A lone tryptophan, set in a strand among polar and charged neighbours, was the most distinctive residue of the site studied on the tail terminator. The binder was a 73-residue helical miniprotein. Every structure and binding effect described here was predicted by computation, and none was measured.

Target sequence: MTLVPPVGPLVAARAYLLDELAARSNPLPVGASPPEGEPGSYALLSRPGSNKDVFLGHYLIRVRVFDSDVVRLERNADLLHGLLCGANHRKVHTPEGDVWITGATHHYGPADLDDPDVPLFGMQAAVFWTIGLKPNRRS

Starting binder sequence: MSISEKILELIRENFSKKIAEQIIKAFNYIVMQPGISSEIKNFFLESLKLYVDYEIKDEEIREKIKDLIEELQ

The predicted pose of the binder on its target:
């Protein structure tokens, strides 16, 4: 029997972060690609690594934050890292369905990021998320 | 033996060492930790019942495991 995450880990991470940012009246855009226009502040999510047990998926969630203001950058990077670490035992609602974050643990950062292709200051961090997998049976 | 211990013993007896260790790890992490919500426990326990029903060929053994799991719910 194949077990899969109910919702993709990046879809879950984006939905979780946007909900938590909205609760804090923080307008920081979060996505998998840069927002349209020339935003002075945004965050990018990626999943550079994964490992899967029978009932548990372990996913490395990486966030890169960019900002023209170094103080706001550090504040938002610290916030996003803290929010990702705090997702333990949360049910995340997404447009694709619900997912349970059964564990969230610090991996690295926030740390300075130098990206010569981005004309903004940058920071990055990563957190391991454990997601409960569900059966994907053929009917 | 507790209900949980009975379940885990049957898992050890009826799966390969690698698979049994992974099931036991998830069981301990989700079911045995204090403070985990009943929704998360039930999501896992329902998934485990389906997994057992699909993977174990001996009807008596799979029904025994599922009955024990239902006692936790």
């Amino acid at each position: 029997m194949t077990l899969v995450p109910p919702v993709g880990p990046l879809v879950a991470a984006r939905a979780y972060l946007l909900d938590e940012l909205a609760a804090r009246s923080n307008p920081l855009p979060v996505g998998a690609s840069p927002p349209e226009g020339e935003p002075g502040s945004y965050a990018l999510l990626s999943r550079p690594g994964s490992n899967k047990d029978v009932f548990l998926g372990h996913y490395l969630i990486r966030v890169r934050v960019f900002d023209s203001d170094v103080v706001r950058l550090e504040r938002n990077a610290d916030l996003l890292h803290g929010l990702l670490c705090g997702a333990n035992h949360r049910k995340v609602h997404t447009p694709e369905g619900d997912v349970w974050i059964t564990g969230a643990t610090h991996h690295y950062g926030p740390a300075d990021l130098d990206d010569p292709d981005v004309p903004l200051f940058g920071m990055q961090a990563a957190v391991f998320w454990t997601i409960g997998l569900k059966p994907n049976r053929r009917s | 033996m507790s209900i949980s211990e009975k379940i885990l013993e049957l898992i050890r007896e009826n799966f390969s060492k690698k698979i049994a260790e992974q099931i036991i790890k998830a069981f301990n992490y989700i079911v045995m930790q204090p403070g985990i919500s009943s929704e998360i426990k039930n999501f896992f326990l329902e998934s485990l019942k389906l997994y057992v029903d699909y993977e174990i060929k001996d009807e008596e053994i799979r029904e025994k495991i599922k009955d024990l799991i239902e006692e936790l719910q």

Each variant was made from the baseline, meaning the best design up to that point. All mutations were in the binder.

## Variant 1: Tyr29 and Ile36

The binder received glutamate in place of Tyr29 and methionine in place of Ile36, and its predicted grip on the target tightened. The starting design could not be placed reliably on the target. Now Glu29, on helix 2, grazed target Leu56, while Met36, in the following loop, lay against target His89 and Thr102. Methionine's flexibility may have suited that surface, though neither mutation was tried alone. Both entered the baseline.

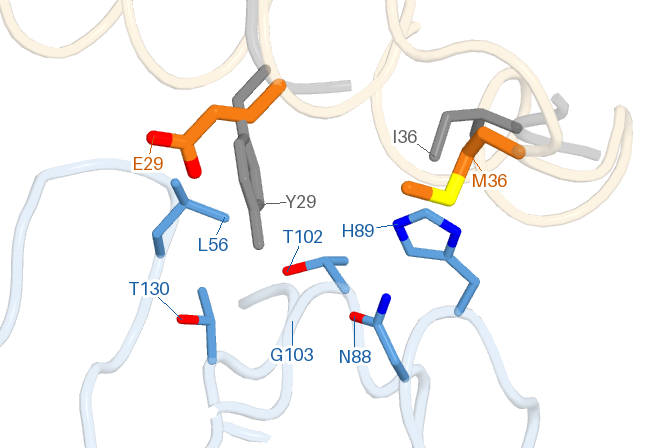
Glutamate in place of Tyr29 and methionine in place of Ile36, with old side chains gray, new ones orange, and target residues, including Leu56, His89 and Thr102, blue. Each close-up shows one of several predicted models, with close polar atoms joined by dashes; the discussion ignores those that don't recur across predictions.

## Variant 2: Gln22, Ser37 and Glu39

With asparagine in place of Gln22, threonine in place of Ser37 and methionine in place of Glu39, modelled engagement was far worse than the baseline's. Gln22 had touched target Asp53 and Val54 and hydrogen-bonded to the latter's backbone. Glu39, on helix 3, had formed a salt bridge with target Lys91 and rested against target Trp100, while Ser37 had no lasting partner. Shorter reach at 22 or lost charge at 39 might explain why no reliable pose remained.

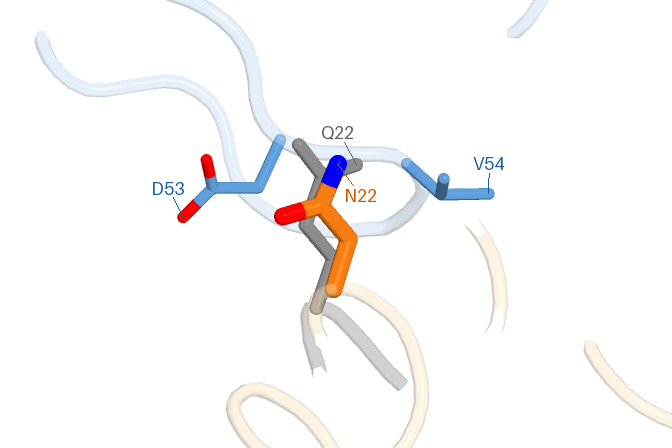
Asparagine in place of Gln22, with target Asp53 and Val54.

## Variant 3: Ile30, Gly35 and Phe44

Valine in place of Ile30, serine in place of Gly35 and tyrosine in place of Phe44 were together predicted to reduce affinity. In the baseline, Ile30 had met target Thr102, Gly35 had brushed target His89, and Phe44 had leaned on target Phe55. The variant's placement was uncertain, and no single mutation could be blamed.

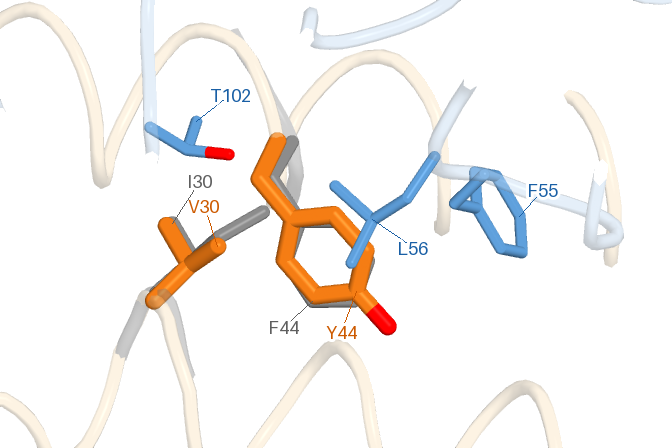
Valine in place of Ile30 and tyrosine in place of Phe44, with target Phe55, Leu56 and Thr102.

## Variant 4: Ile23 and Glu39

The computed consequence of alanine in place of Ile23 and aspartate in place of Glu39 was roughly preserved binding. Ala23 still reached target Phe55, and the shorter Asp39 kept the bridge to target Lys91 but left target Trp100. Elsewhere, binder Ser47 gained a hydrogen bond to the backbone of target Leu133, while contacts with target Asp53, Val54 and Pro135 were lost. The changes apparently balanced, and the baseline stayed.

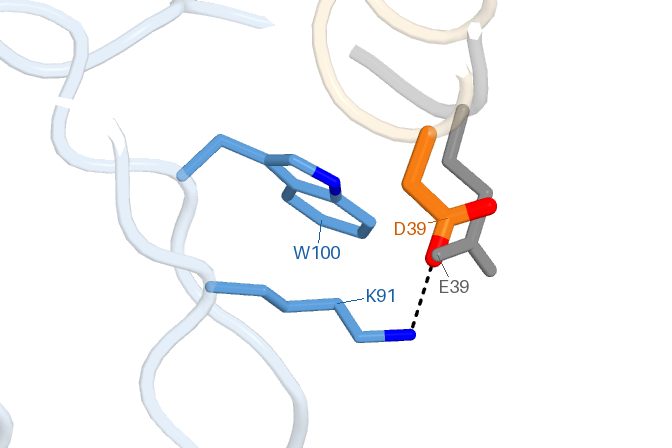
Aspartate in place of Glu39, with target Lys91 and Trp100.

## Variant 5: Ala26 and Gln33

Histidine in place of Ala26 and glycine in place of Gln33 sent predicted binding sharply downward. Ala26 had sat against target Leu56, and Gln33 against target His89. A ring may have crowded the first contact, and glycine had no side chain to supply the second. The model no longer settled on a binding position.

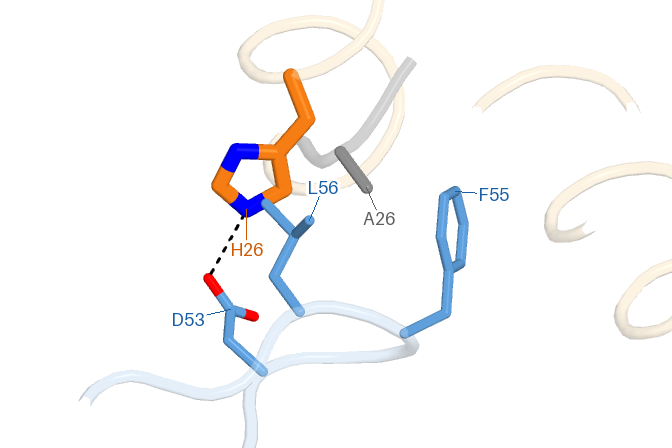
Histidine in place of Ala26, with target Asp53, Phe55 and Leu56.

## Variant 6: Tyr51

For methionine in place of Tyr51, computed binding was far lower. The tyrosine, on helix 3, had covered a hydrophobic patch made of target Met1, Leu3, Val54 and Phe55. This mutation alone left the complex without a dependable pose, suggesting that a flexible nonpolar chain could not stand in for the broad ring.

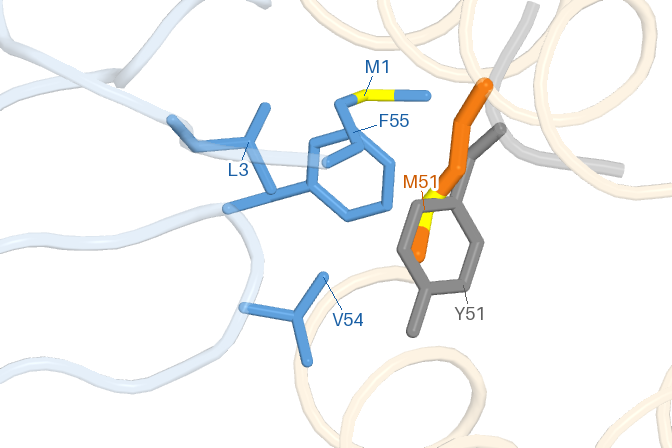
Methionine in place of Tyr51, with target Met1, Leu3, Val54 and Phe55.

## Variant 7: Leu50

The binder was given aspartate in place of Leu50, and its modelled grip stayed about as it was. Leucine had rested against target Pro135. Aspartate gave that up for a salt bridge with target Arg137, seemingly an even exchange, and was not kept.

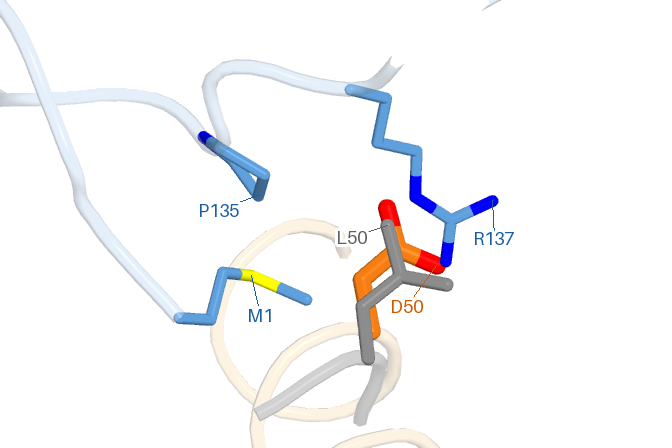
Aspartate in place of Leu50, with target Pro135 and Arg137.

## Variant 8: Leu50 again

With glutamate in place of Leu50, the target was predicted to be engaged better than by the baseline. Glutamate both kept the contact with target Pro135 and bridged to target Arg137, probably because it is one methylene longer than aspartate. Binder Phe43 also picked up target Pro6, while binder Glu39 slipped off target Trp100. Glu50 was carried forward.

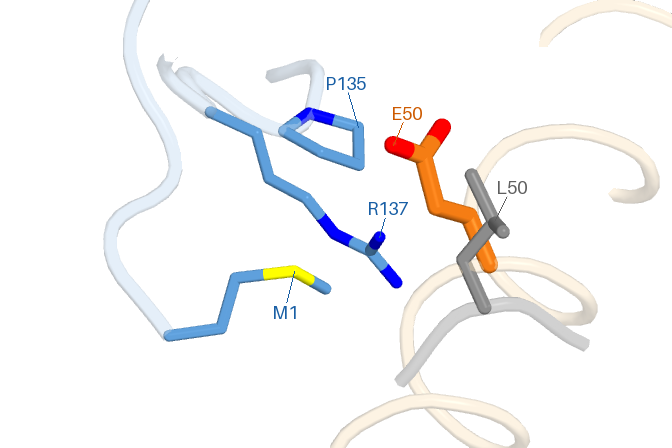
Glutamate in place of Leu50, with target Pro135 and Arg137.

## Variant 9: Lys25, Ala26 and Glu39

Threonine in place of Lys25, tyrosine in place of Ala26 and methionine in place of Glu39 were predicted to reduce affinity greatly. The mutations removed the charges that had paired Lys25 with target Asp53 and Glu39 with target Lys91, and put a large ring where alanine had met target Leu56. Any of these could have cost the variant its defined pose.

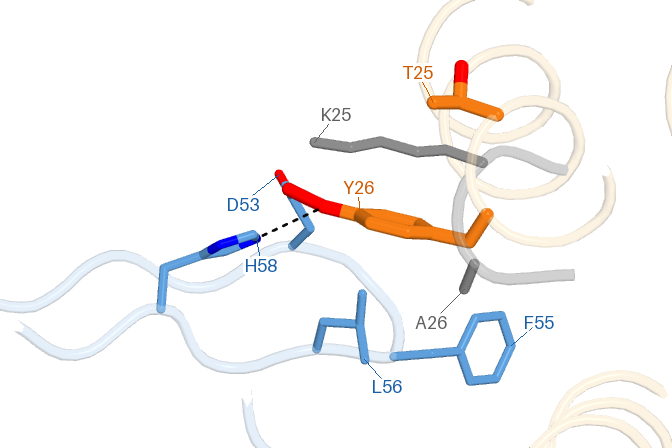
Tyrosine in place of Ala26 and threonine in place of Lys25, with target Asp53, Phe55 and Leu56.

## Variant 10: Ala26 and Phe43

Leucine in place of Ala26 and methionine in place of Phe43 resulted in much weaker modelled binding, with no trustworthy placement. Phe43 had nestled among target Pro6, Trp100, Gly132, Leu133 and Lys134, a surface likely to suit a flat ring. Every larger residue at 26 had now fared badly, hinting at little room beside target Leu56, although each had come with other mutations.

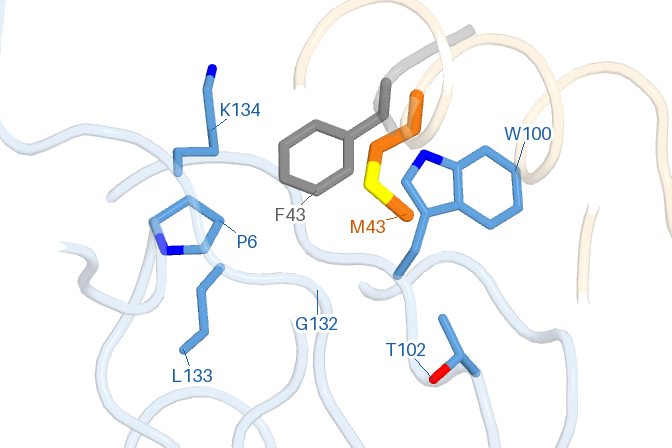
Methionine in place of Phe43, with target Pro6, Trp100, Gly132, Leu133 and Lys134.

## Variant 11: Gln22

Phenylalanine in place of Gln22 moved predicted binding downward. The ring still touched target Asp53 and Val54 but could not make glutamine's hydrogen bond to the Val54 backbone, and binder Ile19 also lost contact with that valine. These losses plausibly explained the decline.

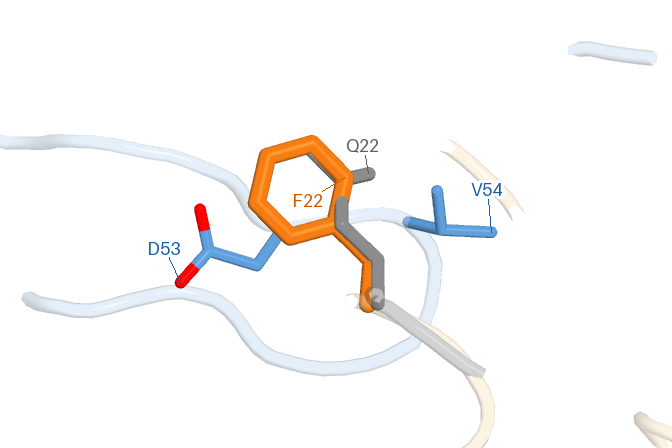
Phenylalanine in place of Gln22, with target Asp53 and Val54.

## Variant 12: Phe44

For asparagine in place of Phe44, computed binding was far higher. Phenylalanine had leaned on target Phe55, whereas asparagine hydrogen-bonded to target Thr102. Helix 2 also made different contacts: binder Ile23, Lys25 and Ala26 gained packing with target Val54, Asp53 and Phe55 respectively, while binder Ile19 and Gln22 left Val54. The small amide probably both supplied a partner for the threonine and let the helices seat better. Asn44 joined the baseline.

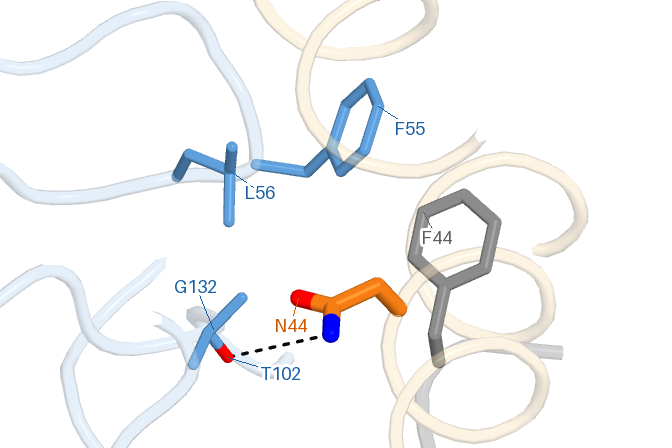
Asparagine in place of Phe44, with target Phe55, Leu56 and Thr102.

## Variant 13: Glu39, Asn44 and Tyr54

The binder took aspartate in place of Glu39, phenylalanine in place of Asn44 and glutamate in place of Tyr54, and its predicted grip loosened greatly. Asp39 traded target Trp100 for a bridge to target Lys91. Glu54 stayed on target Met1, as the tyrosine had, and added a bridge to target Arg138. Phe44, however, returned to target Phe55, the bond to target Thr102 vanished, and helix 2 resumed its earlier contacts. Undoing the previous gain probably outweighed the new salt bridges.

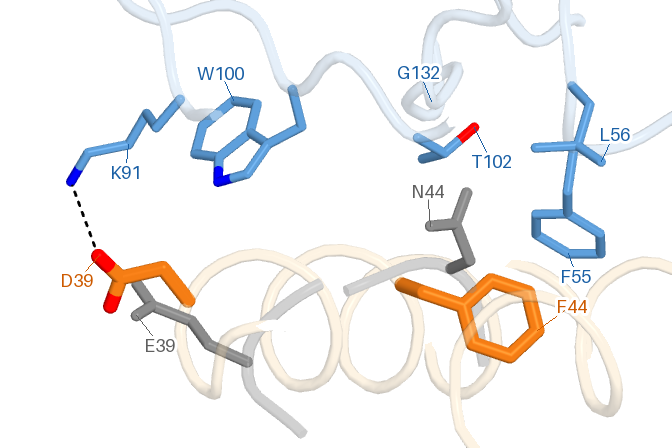
Phenylalanine in place of Asn44 and aspartate in place of Glu39, with target Phe55, Lys91, Trp100 and Thr102.

## Variant 14: Gly35, Ile40 and Tyr51

With alanine in place of Gly35, valine in place of Ile40 and glutamate in place of Tyr51, modelled engagement was far worse and the pose became uncertain. The Gly35 backbone had hydrogen-bonded to target His89, and Ile40 had spanned target His89, Trp100 and Thr102. Given the methionine result at 51, a charge on the patch of target Met1, Leu3 and Val54 was a likely contributor.

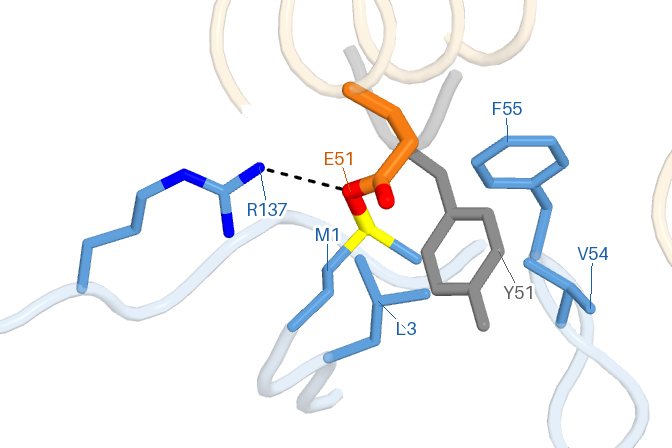
Glutamate in place of Tyr51, with target Met1, Leu3, Val54 and Phe55.

## Variant 15: Phe27

Tyrosine in place of Phe27 was predicted to reduce affinity steeply. Either ring only skimmed target Phe55, so the direct contact did not explain it. Elsewhere, binder Ile30 gained target Phe55, but binder Glu29 came near the like-charged target Asp53, binder Gln22 left that aspartate, and binder Glu55 lost its hydrogen bond to the target Met1 backbone. The added hydroxyl may have disturbed how the helices sat.

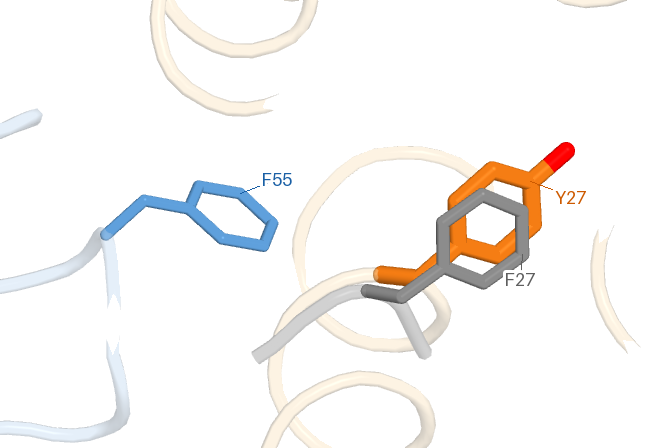
Tyrosine in place of Phe27, with target Phe55.

## Variant 16: Glu9, Ile30 and Ser47

The computed consequence of alanine in place of Glu9, valine in place of Ile30 and asparagine in place of Ser47 was strengthened binding. Position 9, on helix 1, had no consistent target contact either way, and Val30 met target Leu56 as isoleucine had. Asn47 kept serine's hydrogen bond to the target Leu133 backbone and added packing along target Leu133, Lys134 and Pro135. That made it the likeliest contributor, though it was not tested alone. All three mutations were kept.

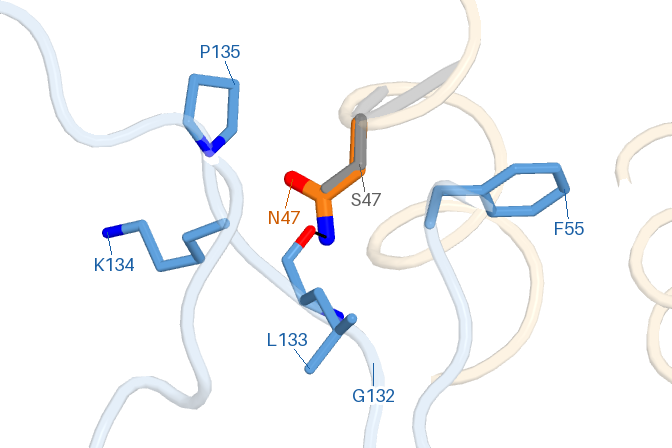
Asparagine in place of Ser47, with target Leu133, Lys134 and Pro135.

## Variant 17: Gln33, Phe43 and Tyr54

Glutamate in place of Gln33, tryptophan in place of Phe43 and arginine in place of Tyr54 drove predicted binding far downward, leaving no credible pose. Gln33 had touched and hydrogen-bonded to target His89, Phe43 had fitted against target Trp100, Gly132 and Lys134, and Tyr54 had lain on target Met1. Tryptophan may have been too large, but the two new charges could equally have mattered.

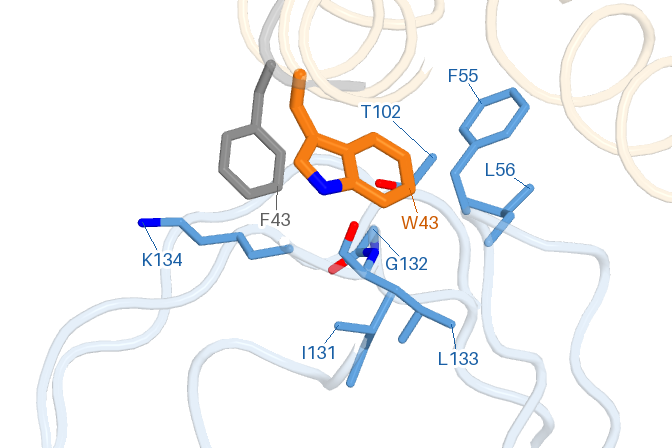
Tryptophan in place of Phe43, with the variant laid onto the earlier design's pose beside target Gly132, Leu133 and Lys134.

## Variant 18: Glu39, Asn47 and Leu48

For lysine in place of Glu39, alanine in place of Asn47 and threonine in place of Leu48, modelled binding was far lower, and the binder could not be positioned with confidence. Glu39 had touched target Trp100, and lysine there risked repelling target Lys91. Alanine could not make Asn47's side-chain hydrogen bond to target Leu133, and threonine offered target Phe55 less nonpolar surface than Leu48 had. Their separate effects were unresolved.

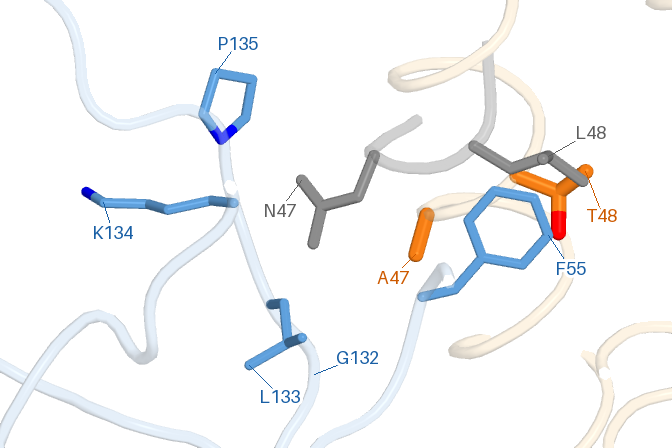
Alanine in place of Asn47 and threonine in place of Leu48, with target Phe55, Leu133, Lys134 and Pro135.

## The final design

Variant 16 was the best overall, with a confidently modelled interface and far better predicted binding than the start. It carried the mutations to Ala9, Glu29, Val30, Met36, Asn44, Asn47 and Glu50.

Final binder sequence: MSISEKILALIRENFSKKIAEQIIKAFNEVVMQPGMSSEIKNFNLENLKEYVDYEIKDEEIREKIKDLIEELQ

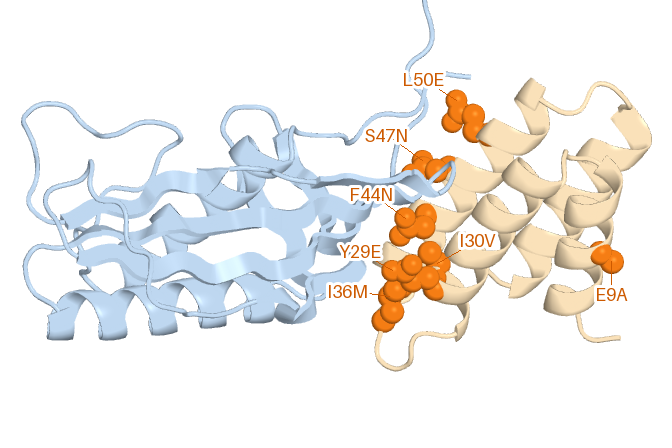
The whole final complex, with the target pale blue, the binder pale orange, and side chains that differ from the start as orange spheres.

## What the predictions favored

The predictions favored a helix 3 that mixed hydrophobic and polar contacts. Single mutations gave the clearest support: tyrosine at binder position 51 over target Met1, Leu3 and Val54, a small amide at 44 bonding to target Thr102, and an acid at 50 long enough to reach both target Pro135 and Arg137. Combined mutations suggested, less firmly, phenylalanine at 43 and isoleucine at 40 around target Trp100, asparagine at 47 along the target Leu133 backbone, leucine at 48 against target Phe55, and an acid at 39.

On helix 2 and the following loop, the favored design placed Gln22 and Lys25 by target Asp53, a small Ala26 against target Phe55 and Leu56, Glu29 within hydrogen-bonding reach of target Thr130, and Gln33 and Met36 on target His89.

The predictions argued against phenylalanine at binder position 22 or 44, a hydroxyl on the ring at 27, loss of the ring at 51 and, more tentatively, added bulk at 26 or any replacement of Phe43. A new salt bridge was not enough to improve predicted binding when existing packing or hydrogen bonds were given up alongside it.